The target is a DUF6455 domain-containing protein from Rhodobacterales.

Target sequence: MHSLGNPIKHFWLVQDMARSTGVDLAQARRDGRLSPEDWSAMVTRCRGCQWTEGCEHWLDANKQGADAEVPPGCANRAVFDRLRETV

Starting nanobody binder, numbered sequentially along the chain: QVKLEESGGGSVQAGGSLRLSCAASGHISSDYAMGWFRQVPGKEREGVARIISVDGSTWYADSVRDRFTISQDNAKNTVYLQMNSLKLEDTAIYYCTLLQGLDEEGLIFEMVWGQGTQVTVSS

Folding the sequences together gives this model.
Amino acid sequence: MHSLGNPIKHFWLVQDMARSTGVDLAQARRDGRLSPEDWSAMVTRCRGCQWTEGCEHWLDANKQGADAEVPPGCANRAVFDRLRETV
Amino acid sequence: QVKLEESGGGSVQAGGSLRLSCAASGHISSDYAMGWFRQVPGKEREGVARIISVDGSTWYADSVRDRFTISQDNAKNTVYLQMNSLKLEDTAIYYCTLLQGLDEEGLIFEMVWGQGTQVTVSS
Repeated sequence: MHSLGNPIKHFWLVQDMARSTGVDLAQARRDGRLSPEDWSAMVTRCRGCQWTEGCEHWLDANKQGADAEVPPGCANRAVFDRLRETV
Repeated sequence: QVKLEESGGGSVQAGGSLRLSCAASGHISSDYAMGWFRQVPGKEREGVARIISVDGSTWYADSVRDRFTISQDNAKNTVYLQMNSLKLEDTAIYYCTLLQGLDEEGLIFEMVWGQGTQVTVSS
């Protein structure tokens, strides 16, 4: 079964991951580092992720900070790593 | 158009409780998230709590965990925030929010904000 995950749930999973890893998505958009197409792809990629349960557990464990390293299981790891490096 | 009707704010002494309500009306899908952000004037808004309509899953900011409880009444498209053990730092304007999708492909989202409800905690 490979239907896409719920768009509302995954919207927030992306936002929560950004917060926990210190990525300011709004600033990235203002700076031109995250296009509307990049954003849409992030949510869609997250909706297709095979690691959603692990992501949720990781986010729960890391909700206190904003400096965590992007977990290797995150489908958006490359994007988050790029945005963290170009601040 | 979606409208959010907020209620339940006010003043309370530290250690007290308040219950916020937010009712959504208008063109609302069955799949949405509702919750609250709060803002101290001069600071950025921060997320407080949210609940996803279809599965009831919740999220809480660490600063309110174990003190605040979000719940929903899906028949009324209404969410409630029970705020217990209130602290001075909980003083803020609380904004109800609703997030829903606008397209079938899941590419376009709408975030609706309420007008805000003042919560003031005094010693």

All structures and outcomes here are computed predictions, not laboratory measurements.

## Variant 1: I52L and G101L

For binding to the target, I52L with G101L is predicted to be beneficial. In CDR2, leucine keeps the isoleucine's packing against target K9. In CDR3, G101 only grazes target I8, whereas L101 packs against target P7. This added nonpolar contact may outweigh the loss of a backbone hydrogen bond between binder E105 and target R47, although neither substitution is tested alone. The variant becomes the running best.

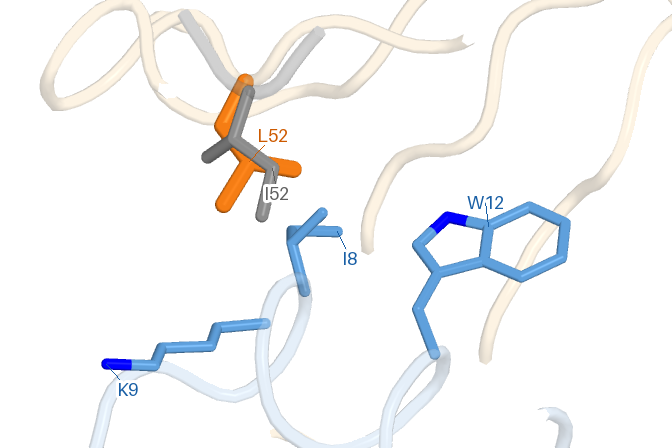
I52L near target I8, K9 and W12, with the old side chain gray, the new one orange and target residues blue. The close-ups each come from a single predicted structure, whose polar contacts are dashed; only those that persist from model to model count as bonds in the text.

## Variant 2: W59Q and F109I

According to the prediction, the W59Q/F109I variant binds far worse than the running best. No reliable pose emerges. W59 in CDR2 only brushes target D16 and K63, but F109 in CDR3 lies against target P7, I8, F11 and V43. Isoleucine may be too small to cover that hydrophobic patch, though W59Q could also contribute. Both substitutions are discarded.

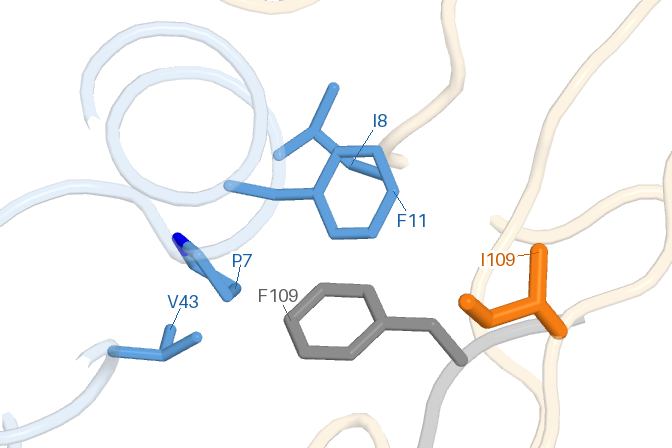
F109I with target P7, I8, F11 and V43.

## Variant 3: L99A, L101K and E105W

With L99A, L101K and E105W, predicted affinity falls far below the running best. The binder cannot be placed with confidence. Alanine removes most of the CDR3 side chain that packs against target I8, F11 and W12, and lysine brings a charge to the position touching target P7. Either could be costly, as could a bulky tryptophan where E105 skims target R47. None is kept.

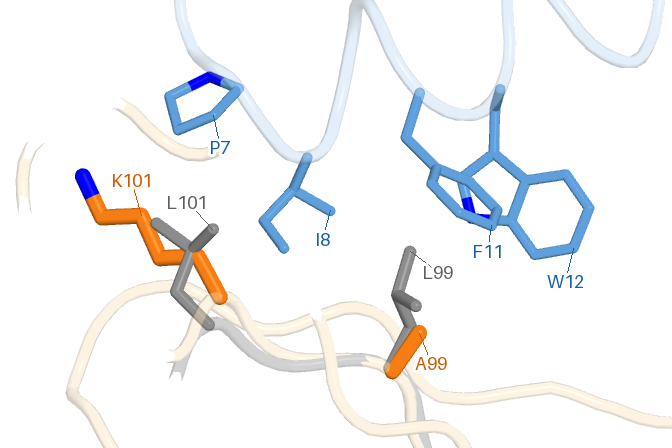
L99A and L101K, overlaid on the earlier design's pose, with target P7, I8, F11 and W12.

## Variant 4: D31Y, W59I and L101F

On this target, D31Y, W59I and L101F amount to a probable severe impairment. The model settles on no dependable pose. Tyrosine replaces the CDR1 aspartate that hydrogen-bonds to target N6, phenylalanine enlarges the side chain against target P7, and isoleucine shrinks the peripheral W59. Their effects cannot be separated, and the running best stands.

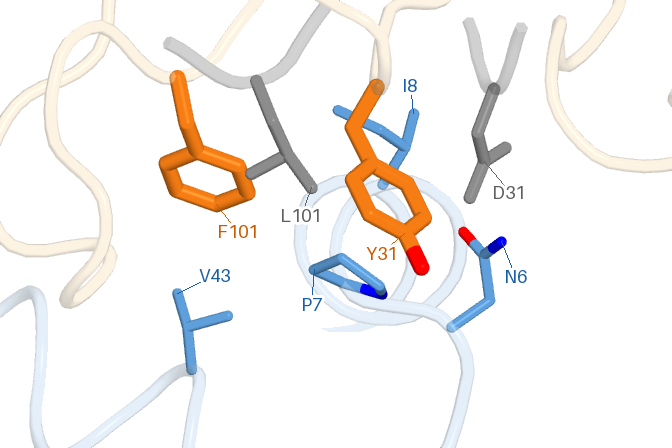
L101F and D31Y with target N6, P7, I8 and V43.

## Variant 5: Y32M and L99M

With Y32M and L99M installed, the design is expected to be a far inferior binder. Local contacts do not explain this: M32 in CDR1 grazes target I8 as tyrosine does, and M99 retains the packing on target I8, F11 and W12. Elsewhere, binder V54 gains contact with target N6, while target K63 loses its hydrogen bond to the binder's Y60 backbone and its salt bridge to binder D62. A subtle shift of the binder may be responsible. The pair is dropped.

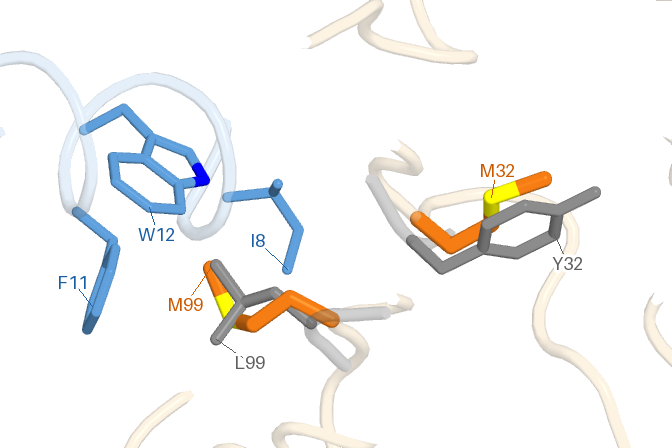
L99M and Y32M with target I8, F11 and W12.

## Variant 6: R50K and M111I

For binding, R50K with M111I is predicted to be very harmful. The resulting pose is uncertain. R50 in CDR2 packs against target W12 and forms a salt bridge with target D16; lysine keeps the charge but lacks arginine's reach and flat guanidinium group. In CDR3, the branched isoleucine may fit target F11 and W12 less well than flexible methionine. Neither is retained.

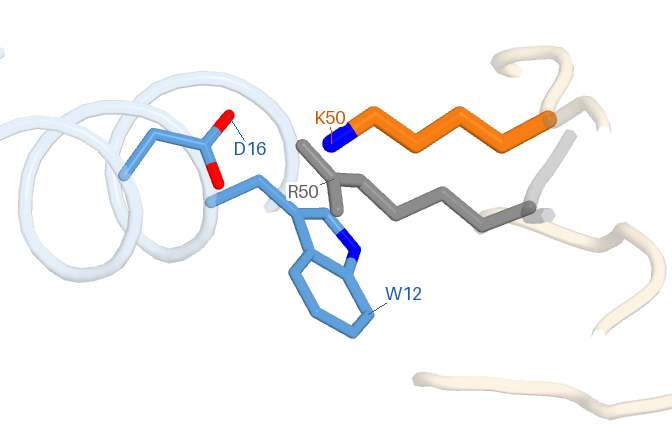
R50K with target W12 and D16.

## Variant 7: L99A and F109M

The prediction has the L99A/F109M variant binding far worse than the running best. It yields no trustworthy pose. L99 and F109 both rest on target I8 and F11, so shortening one and removing the other's ring plausibly weakens the same hydrophobic core from two sides. The running best is unchanged.

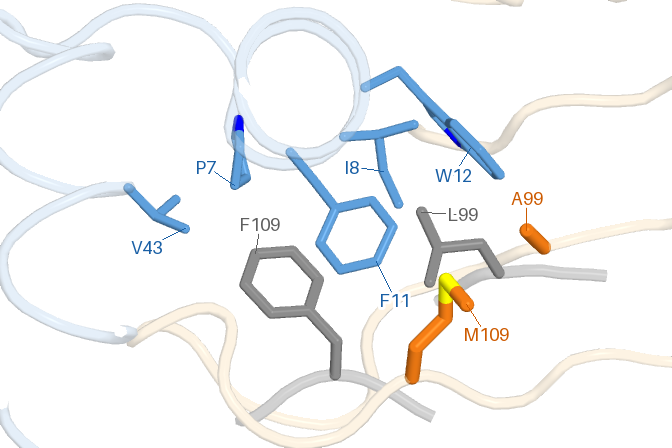
F109M and L99A with target P7, I8, F11, W12 and V43.

## Variant 8: R50I, W59D and L99E

For R50I, W59D and L99E, computed affinity is greatly diminished. No arrangement of the complex is convincing. Isoleucine cannot form the salt bridge to target D16, aspartate adds a like charge near that same residue, and glutamate puts a carboxylate where leucine meets target I8, F11 and W12. Each is a plausible liability, and all are rejected.

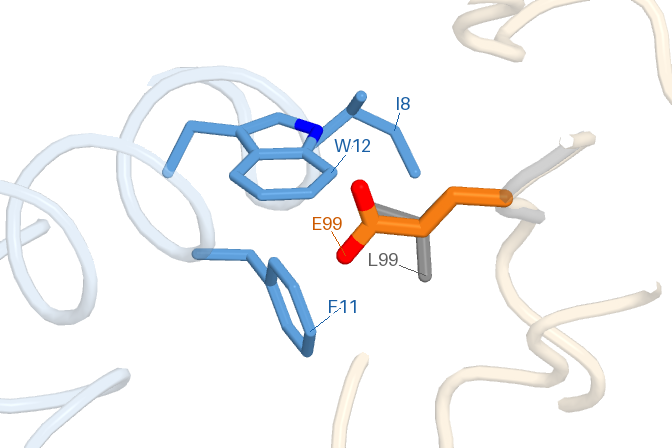
L99E, overlaid on the earlier design's pose, with target I8, F11 and W12.

## Variant 9: L99Y and L101P

L99Y with L101P is a probable large impairment on the target. The binder's placement is unresolved. Tyrosine may overfill the space leucine occupies against target I8, F11 and W12, while proline replaces the side chain contacting target P7 and restricts the CDR3 backbone. Both leucines stay.

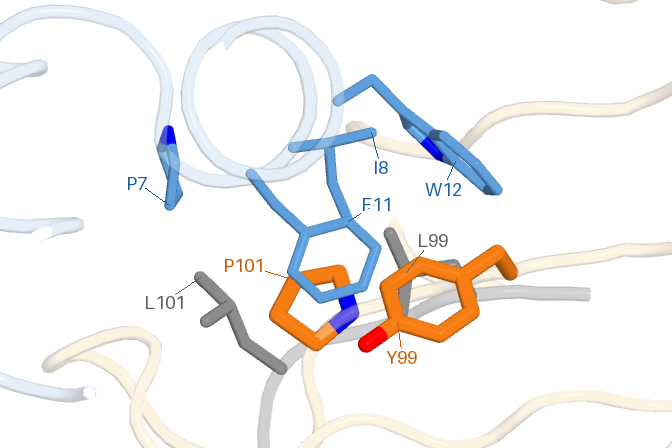
L99Y and L101P with target P7, I8, F11 and W12.

## Variant 10: D31Y and R50K

Carrying D31Y and R50K, the design is predicted to be a much poorer binder. Again there is no credible pose. The pair alters the residues that hydrogen-bond to target N6 and form a salt bridge with target D16, suggesting that at least one of these polar contacts depends on its original side chain. Neither substitution is adopted.

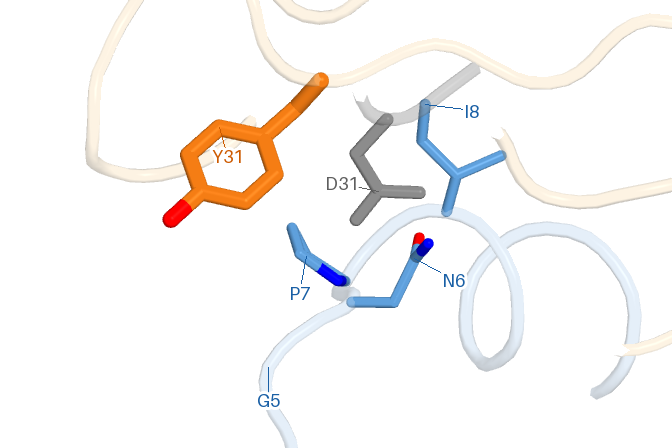
D31Y with target G5, N6, P7 and I8.

## Variant 11: L101E, E105S and F109Y

For binding to the target, L101E, E105S and F109Y together are predicted to be harmful. E101 still packs against target P7, but brings a charge to a nonpolar contact. S105 loses the glutamate's faint contact with target R47. Y109 keeps target P7, I8 and F11 but no longer packs on V43. The loss cannot be assigned to one substitution, and the set is discarded.

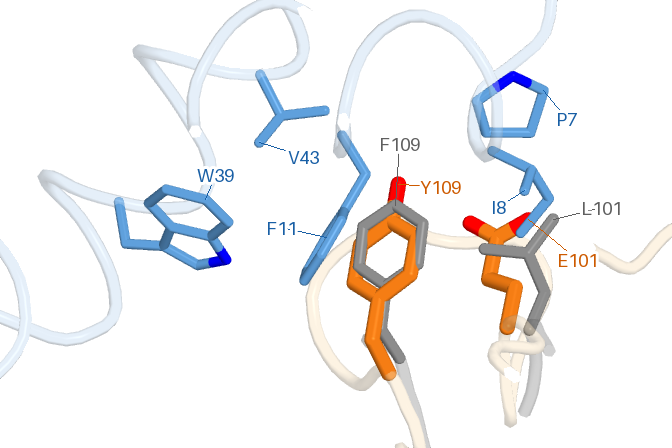
F109Y and L101E with target P7, I8, F11, W39 and V43.

## Variant 12: D31V, A33Y and M111V

According to the prediction, the D31V/A33Y/M111V variant binds far worse than the running best. No pose is well supported. The V31 side chain cannot hydrogen-bond to target N6, and V111 has less reach toward target F11 and W12 than methionine. A33 in CDR1 already grazes target I8 and W12, so tyrosine may crowd them. None carries forward.

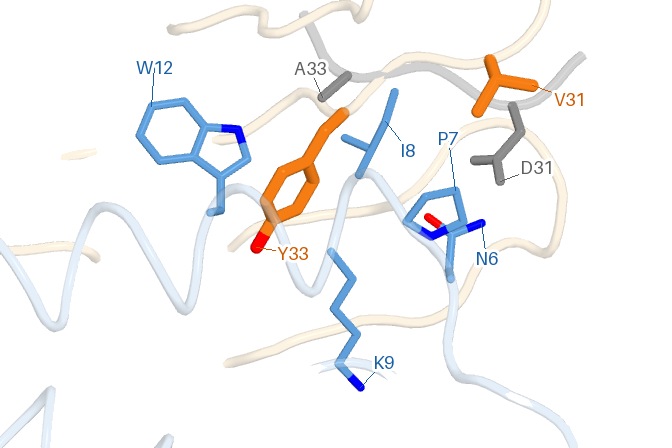
A33Y and D31V with target N6, P7, I8, K9 and W12.

## Variant 13: Y32E and L107R

With Y32E and L107R, predicted affinity stays about level with the running best. Before and after, position 32 only skims target I8, and position 107 in CDR3 only skims target S40 and T44. Such marginal contacts probably leave room for charged side chains. Binder V54 gains packing on target N6 without evident benefit, and the running best stands.

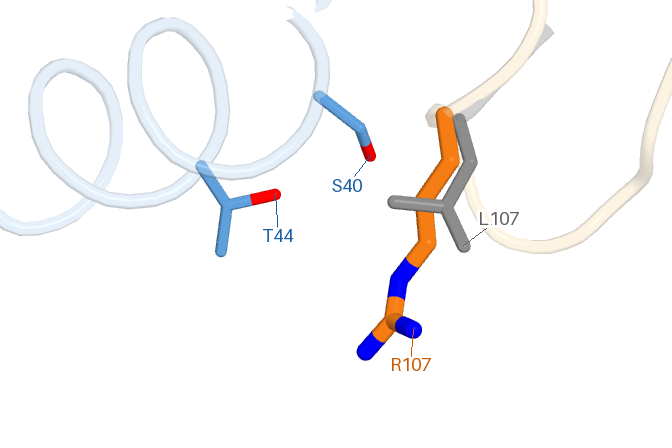
L107R with target S40 and T44.

## Variant 14: L107T and F109M

On the target, L107T with F109M is a probable impairment. T107 keeps a faint contact with target S40 but loses T44. M109 packs on target P7 and F11 while giving up I8 and V43. Binder L101 picks up target I8, apparently without compensating. The pattern suggests that methionine covers this patch less well than a ring, and the pair is dropped.

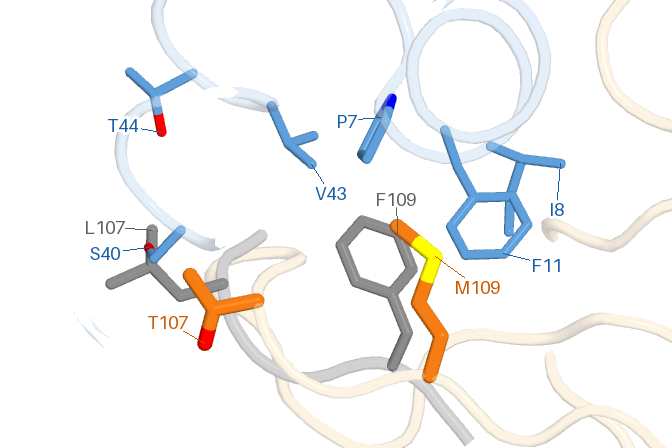
F109M and L107T with target P7, I8, F11, S40, V43 and T44.

## Variant 15: V54I and G106R

With V54I and G106R installed, the design is expected to be a superior binder. In CDR2, the larger I54 turns a glancing contact with target N6 into packing. In CDR3, G106 only brushes target P7 and R47, whereas R106 makes a backbone hydrogen bond to target S40. Neighboring binder L107 now packs on target S40 and V43, so the gain may reflect a repositioned loop more than the new charge. This variant becomes the running best.

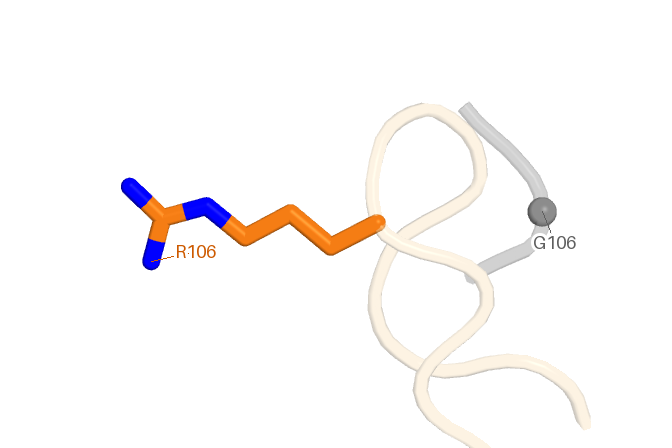
G106R, with the old binder overlaid on the new pose and no target residue close enough to be drawn.

## Variant 16: R106N, L107I and F109L

For binding, R106N, L107I and F109L are jointly predicted to be harmful. N106 loses the backbone hydrogen bond and merely grazes target S40, while I107 preserves the packing on target S40 and V43. L109 keeps only target F11, where phenylalanine also covers P7 and I8. Reduced coverage and the lost bond are both plausible causes. The running best is retained.

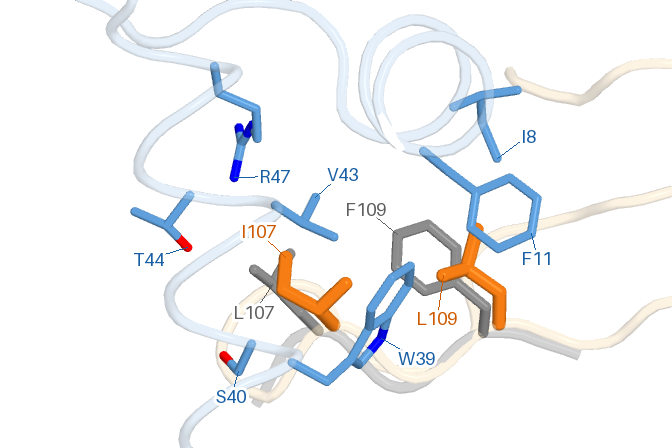
L107I and F109L with target I8, F11, W39, S40, V43, T44 and R47.

## Variant 17: A33S, I108V and F109Y

The prediction has the A33S/I108V/F109Y variant binding better than the running best. Where alanine only grazes target I8 and W12, the small, polar S33 hydrogen-bonds to W12. Y109 preserves the ring's packing on target P7, I8 and F11 and adds a hydrogen bond to the P7 backbone, a bond absent in variant 11, which also carries F109Y. Position 108 in CDR3 has no consistent target contact before or after. The new bonds may outweigh the loss of the one between binder R106 and target S40. All these substitutions enter the running best.

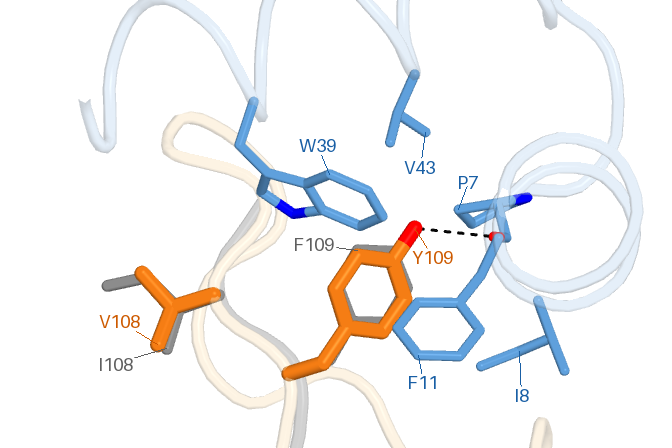
F109Y and I108V with target P7, I8, F11, W39 and V43.

## Variant 18: Y32R, R50I and L107V

With Y32R, R50I and L107V, predicted affinity drops far below the running best. The binder adopts a different pose. R32 loses the tyrosine's light contact with target I8, I50 packs on target P7 and I8 instead of engaging W12 and D16, and V107 moves from target S40 and V43 to A26. Losing the arginine's salt bridge may help dislodge the binder, though that change is not isolated. The variant is rejected.

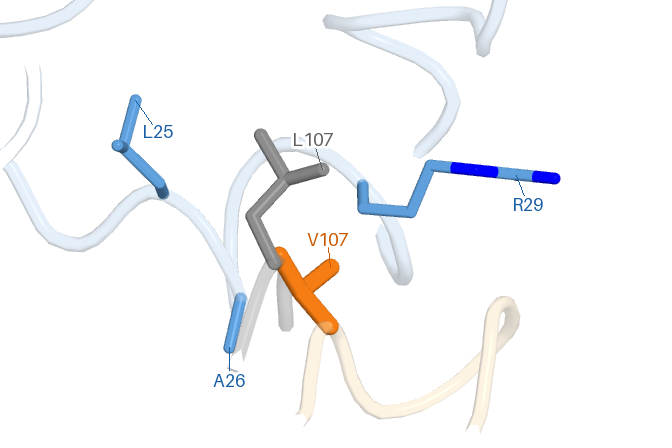
L107V, with the old binder overlaid on the new pose, near target L25, A26 and R29.

## Final design and target preferences

The best design overall is variant 17, which carries A33S, I52L, V54I, G101L, G106R, I108V and F109Y. It has a confidently modelled interface and is predicted to bind far better than the starting nanobody.

Final sequence: QVKLEESGGGSVQAGGSLRLSCAASGHISSDYSMGWFRQVPGKEREGVARILSIDGSTWYADSVRDRFTISQDNAKNTVYLQMNSLKLEDTAIYYCTLLQLLDEERLVYEMVWGQGTQVTVSS

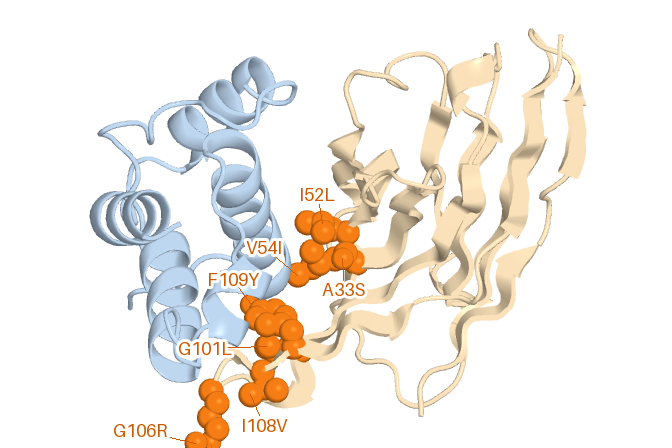
The whole final complex, with the target pale blue, the binder pale orange and side chains that differ from the start as orange spheres.

The predictions favor close hydrophobic coverage of target P7, I8, F11 and W12. On the binder, this means leucine at 99 and 101, methionine at 111 and an aromatic ring at 109, where tyrosine can also bond to the target backbone. Framework F37 adds packing on target W12, L52 rests on target K9, and L107 extends the interface to target S40 and V43.

Around this core, the predictions favor specific polar partners: binder R50 for target W12 and D16, a small hydrogen-bonding residue at 33 for target W12, and binder D31 for target N6. Binder W59, Y60 and D62 hold the edge at target K63, with D62 also bonding to target Q64.

The predictions disfavor variants that replace L99, D31, R50, W59 or M111, put a nonaromatic residue at 109, or place a charge, aromatic ring or proline at 101. Because substitutions are always tested in groups, these preferences are inferences from combinations.